Interviewer: The target is a PepSY domain-containing protein from Bacillales, with the sequence: MSPNLTLNVVLDIAQQYKNKYELSGDISGDLEGAIRFYSKFDKVNGAVWLVVVNIESNDFFAENEYTIVISDREASVKYIIDPNGHVHSPESKRK

The starting minibinder is: NRRLRLARILALVASPRPRIIRDRDGNRYHIERVAPWIFEVRPLDGGEAQAVMREALGEYFEAAN

Predicted complex (target, then binder):
Amino acid sequence: MSPNLTLNVVLDIAQQYKNKYELSGDISGDLEGAIRFYSKFDKVNGAVWLVVVNIESNDFFAENEYTIVISDREASVKYIIDPNGHVHSPESKRK
Amino acid sequence: NRRLRLARILALVASPRPRIIRDRDGNRYHIERVAPWIFEVRPLDGGEAQAVMREALGEYFEAAN
Repeated sequence: MSPNLTLNVVLDIAQQYKNKYELSGDISGDLEGAIRFYSKFDKVNGAVWLVVVNIESNDFFAENEYTIVISDREASVKYIIDPNGHVHSPESKRK
Repeated sequence: NRRLRLARILALVASPRPRIIRDRDGNRYHIERVAPWIFEVRPLDGGEAQAVMREALGEYFEAAN
């Protein structure tokens, strides 16, 4: 399956999302390691991009990263997976 | 039991054994952890890989090795 988006477009989408919601962390400059394309992932219709964001460790997080899940077809963030493995959508948090 | 299948898959991934799982239809996949909560499953026949949440592994797969 060929992706609709390029790595640089996906990076831009992820960076804009991080800025909009004031999320911390850094996406590694090794983009092929930080950004991965899959034809199928957890409840997203169509292909996805997974963008790994590295964060500083602390006592409340099980892991030192979160993942931004982007729909290739919609060119938009569907949700994130936080450092403890929980799924979050910004639209639900705005209620 | 999906929890037992998950535990067996996690034990397999942590071991030196070949990391092979299979789905309900018997298709075989290589499994690799690519993020703390996300696993890559790649068909042995060379098809496209997919990502699976850790919590869903036992629902769709079982250890084959």

Designer: All structures and binding effects here are computed, and only experiments could confirm them.

Interviewer: What does A51->Y do in the binder's fourth strand?

Designer: Computed binding goes down sharply. Alanine sits against target Y38 and F41 and shares a backbone hydrogen bond with K40. Tyrosine gives no reliable bound structure, perhaps because its ring cannot fit.

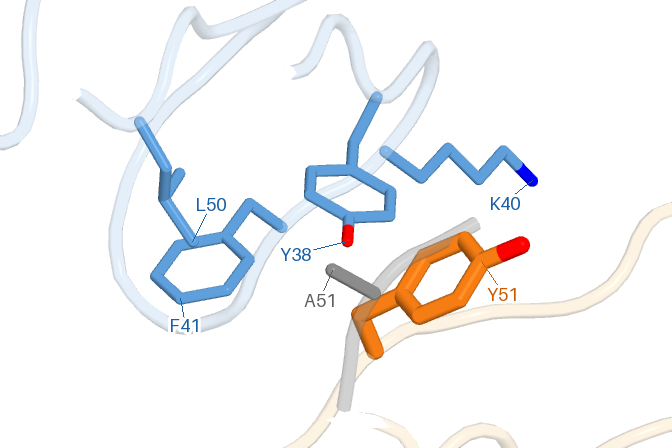
A51->Y, with the old side chain gray, the new one orange, and target Y38, K40, F41 and L50 blue. The close-ups each come from a single predicted structure, whose polar contacts are dashed; the text follows the consensus of the predictions, so the two can differ.

Interviewer: And E40->V, in the binder's third strand?

Designer: It is computed to be unfavorable. Glutamate touches and hydrogen-bonds to target Y38. Valine's side chain cannot make that bond, and the binder's placement becomes uncertain.

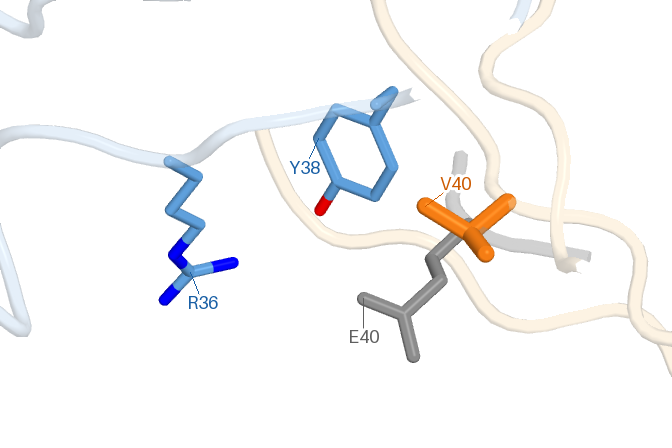
E40->V beside target R36 and Y38.

Interviewer: What about E40->F?

Designer: Computed binding goes down a long way. No dependable complex emerges, but an aromatic ring appears to be a poor replacement for glutamate's polar contact with target Y38.

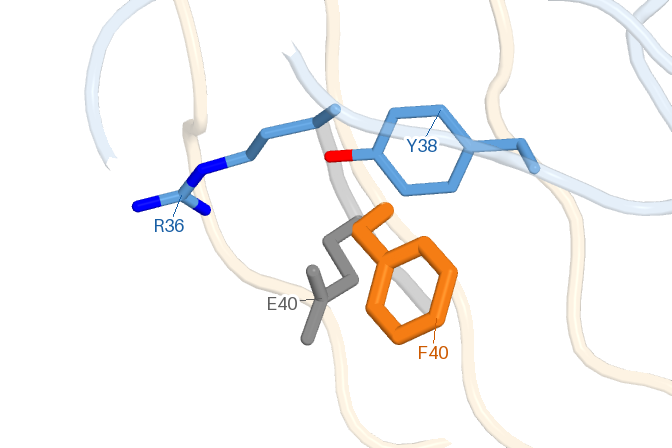
E40->F near target R36 and Y38.

Interviewer: How does W37->L fare, in a binder loop?

Designer: The mutation is computed to be unfavorable. Tryptophan lies against target E63, I81, N84 and G85 and hydrogen-bonds to the P83 backbone. Leucine, smaller and lacking the ring NH, keeps only N84 and G85.

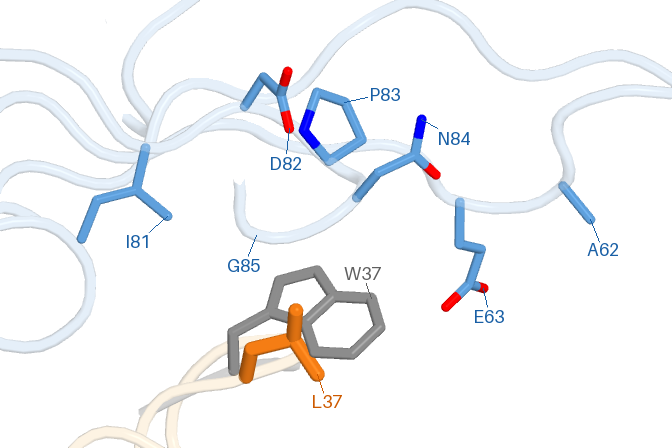
W37->L with target E63, I81, P83, N84 and G85.

Interviewer: What happens with E40->I?

Designer: Computed binding goes down steeply, with no trustworthy bound arrangement. Hydrophobic residues of different sizes all lose here, suggesting that glutamate's charge or hydrogen bonding matters.

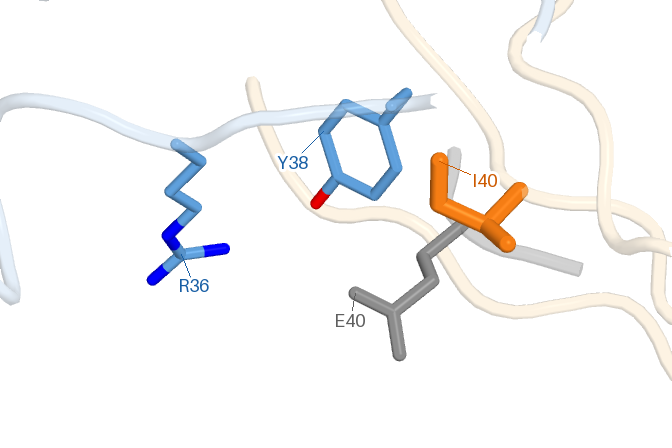
E40->I alongside target R36 and Y38.

Interviewer: And V34->Y, in the binder's second strand?

Designer: It is computed to be favorable, and this design becomes the current lead. Valine touches only target R36. Tyrosine keeps that contact, reaches target L50 and V52, and hydrogen-bonds to the backbones of target A34 and L50. Its ring seems to cover hydrophobic surface while positioning the hydroxyl. Elsewhere, binder E40 gains a salt bridge to target R36, and binder A49 gains backbone hydrogen bonding to target S39.

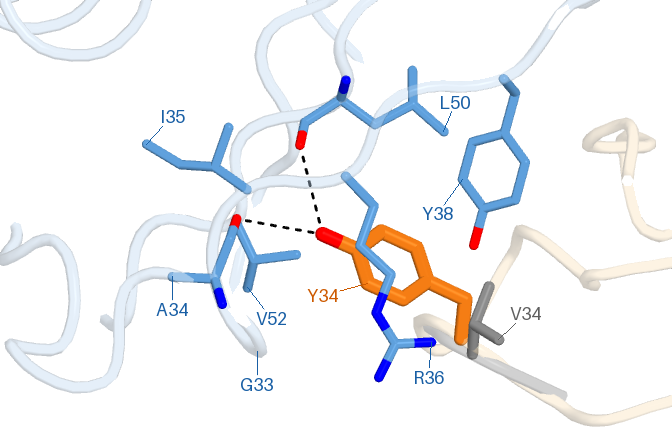
V34->Y among target A34, R36, L50 and V52.

Interviewer: What does Y34->L do to that design?

Designer: Computed binding goes down. Leucine touches target R36 and Y38 but loses tyrosine's hydrogen bonds and its reach to L50 and V52. Other contacts shift too: binder R33 gains a salt bridge to target E63, while binder A49 loses its backbone pairing with target S39.

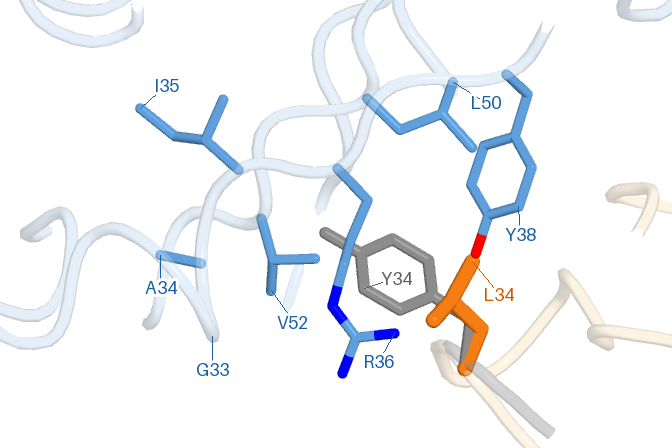
Y34->L with target R36, Y38, L50 and V52.

Interviewer: How about W37->V?

Designer: This step is computed to be unfavorable. Of tryptophan's target partners, the short valine reaches only G85. Binder A49 also loses its hydrogen bonds to target S39.

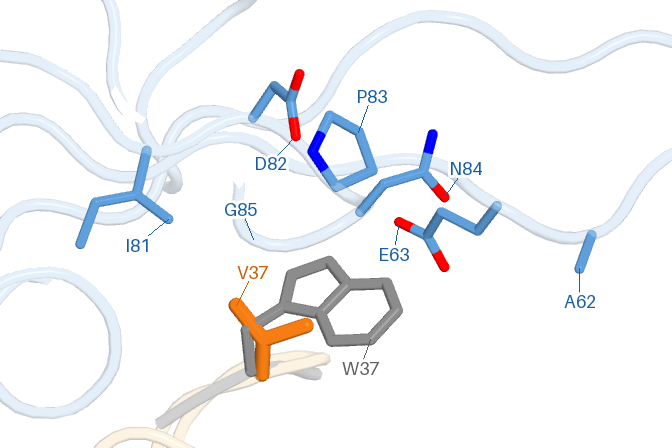
W37->V near target P83, N84 and G85.

Interviewer: What comes of A51->P?

Designer: Computed binding goes down. Proline keeps target Y38 and F41 and adds L50, but the backbone bond to target K40 disappears, as does binder A49's backbone pairing with target S39. Proline has no backbone NH, which probably disrupts the pairing along this stretch.

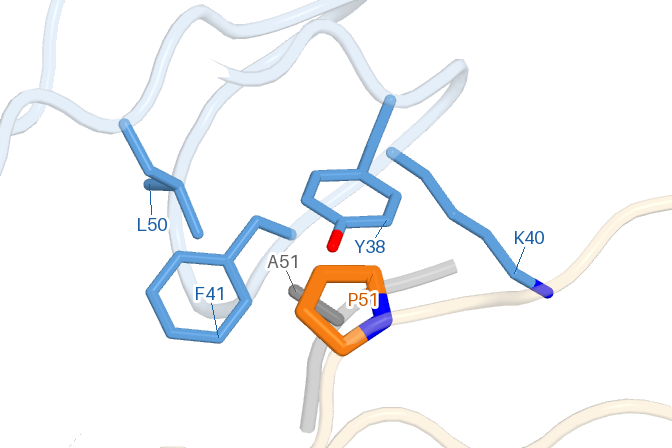
A51->P beside target Y38, K40, F41 and L50.

Interviewer: And W37->R?

Designer: It is computed to be strongly unfavorable. Arginine contacts only target N84, hydrogen-bonding to its backbone. A flexible, charged chain apparently cannot replace the broad ring and its bond to target P83.

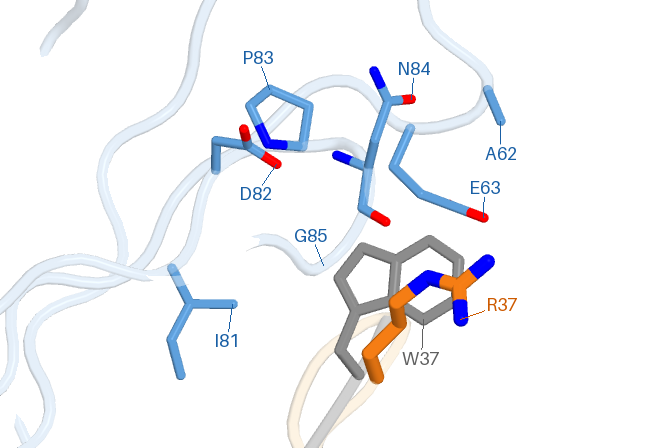
W37->R alongside target P83, N84 and G85.

Interviewer: How does Y34->H compare with the current lead?

Designer: Computed binding goes down sharply. Histidine still rests against target R36, L50 and V52, but hydrogen-bonds to Y38 instead of the target backbone. Losing those backbone bonds may matter, though the contacts do not explain why it fares worse than leucine.

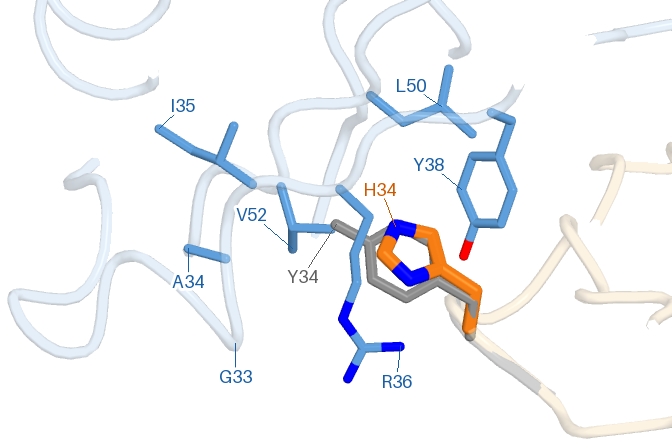
Y34->H among target A34, R36, Y38, L50 and V52.

Interviewer: What about E48->D, in the loop before the binder's fourth strand?

Designer: Computed binding goes up, so D48 joins Y34 in the current lead. Both acids touch target M1 and S39 and hydrogen-bond to the M1 backbone. The shorter chain may be easier to hold in place, but the contacts show no reason for the gain.

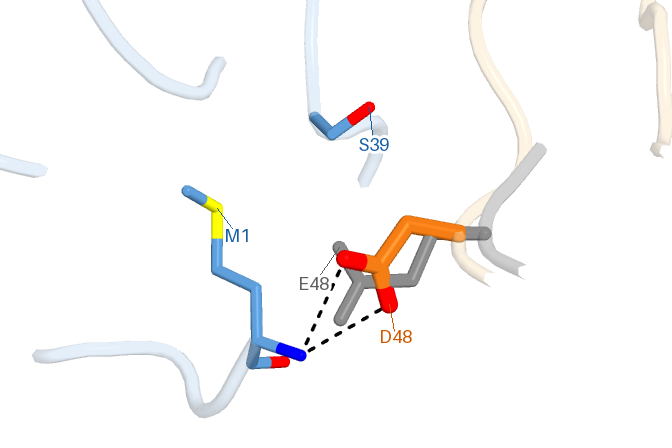
E48->D beside target M1 and S39.

Interviewer: What does W37->K do?

Designer: That mutation is computed to be unfavorable. Lysine retains target N84 and G85 but, like the other replacements, loses the bond to P83. Binder I38 also loses contact with target L50.

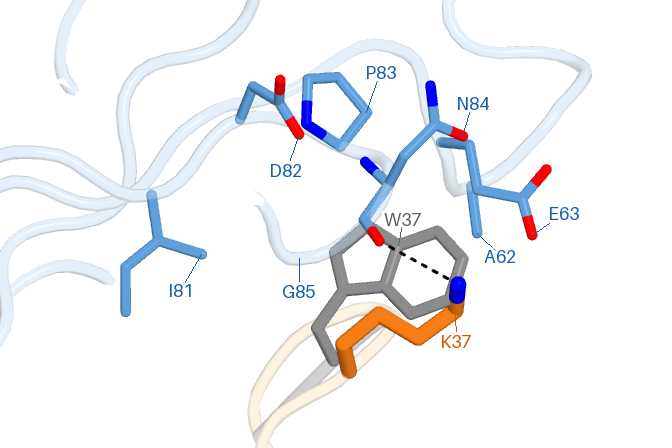
W37->K with target P83, N84 and G85.

Interviewer: And E32->Q, in the binder's second strand?

Designer: Computed binding is essentially unchanged, and the current lead keeps glutamate. Either residue only grazes target R36, so the charge seems to contribute little at this step.

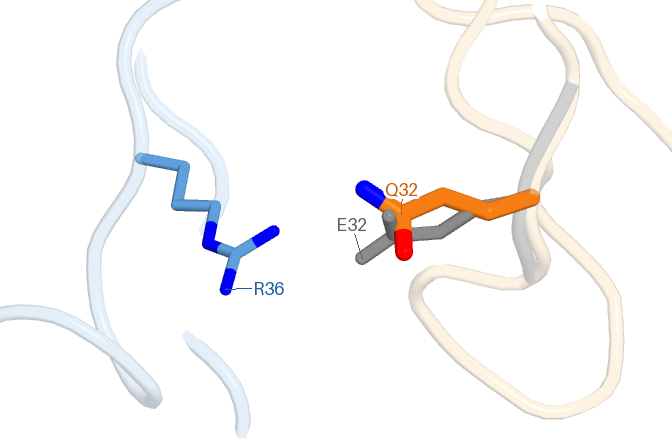
E32->Q near target R36.

Interviewer: How does Y34->K fare?

Designer: It is computed to be highly unfavorable. Lysine gives up tyrosine's hydrogen bonds and its contacts with target L50 and V52. It also puts a positive charge beside target R36, which probably repels it.

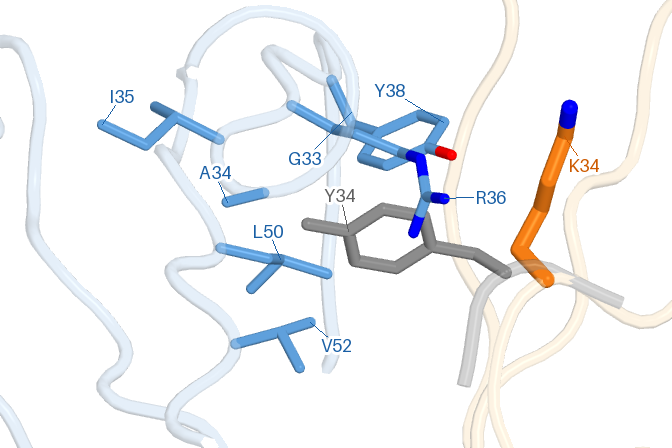
Y34->K with target A34, R36, L50 and V52.

Interviewer: What happens with P36->R, in the binder loop next to W37?

Designer: Computed binding goes up, and the current lead takes the arginine. Proline rests against target E63 and E65, whereas the new residue hydrogen-bonds to E65 through its backbone. The benefit may therefore come from freeing a backbone NH, and the role of the charge is unclear. The gain comes despite binder W37 losing target E63 and I81, and binder M53 losing target D42.

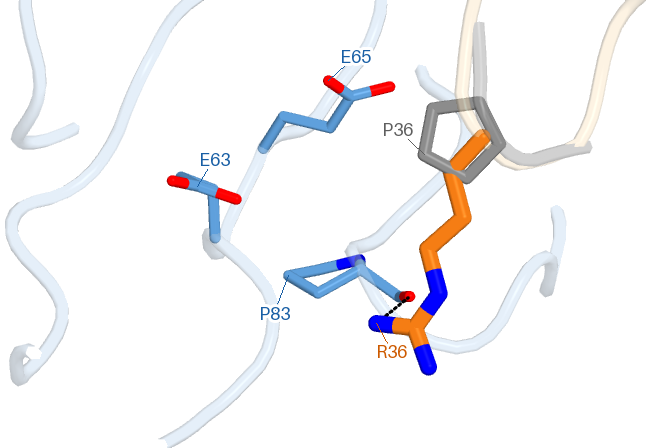
P36->R beside target E63, E65 and P83.

Interviewer: And A35->E, in the binder's second strand?

Designer: The step is computed to be unfavorable. Alanine only brushes target V52, E65 and T67. Glutamate adds a hydrogen bond to T67, but repulsion from nearby target E65 probably outweighs it.

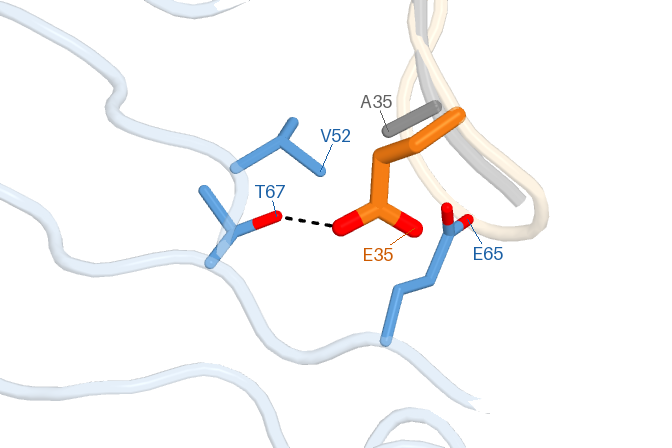
A35->E among target V52, E65 and T67.

Interviewer: Which design is best overall?

Designer: The one carrying V34->Y/P36->R/E48->D, which has a confidently predicted interface and far better computed binding than the start. Its sequence is: NRRLRLARILALVASPRPRIIRDRDGNRYHIERYARWIFEVRPLDGGDAQAVMREALGEYFEAAN

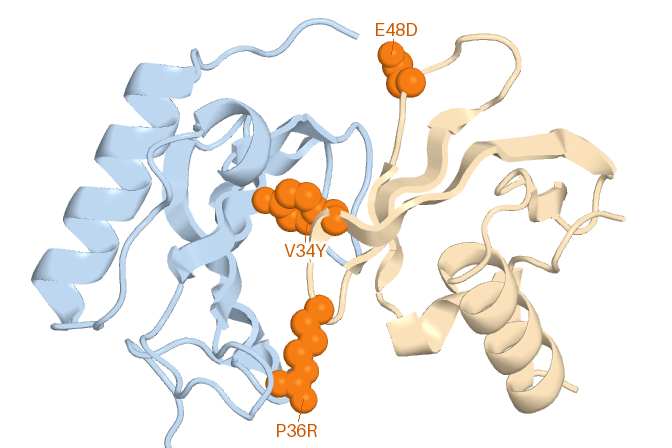
The final complex, with the target pale blue, the binder pale orange and the mutated side chains as orange spheres.

Interviewer: What does this target want from a binder?

Designer: The predictions favor aromatic residues that also hydrogen-bond to the target backbone: tyrosine at binder position 34, against target R36, L50 and V52, and tryptophan at binder position 37, against target P83, N84 and G85. They favor glutamate at binder position 40, facing target R36 and Y38, and a small alanine at 51, where the binder's backbone pairs with target K40. Aspartate is preferred to glutamate at binder position 48, and arginine to proline at 36. Binder I38 and M53 provide hydrophobic contact with target F41 and I81, although no mutation tests them.

On the binder, the predictions argue against hydrophobic residues at 40, a bulky ring or proline at 51, and aliphatic or positively charged replacements for Y34 and W37, as well as histidine at 34. They also disfavor placing like charges next to target R36 or E65.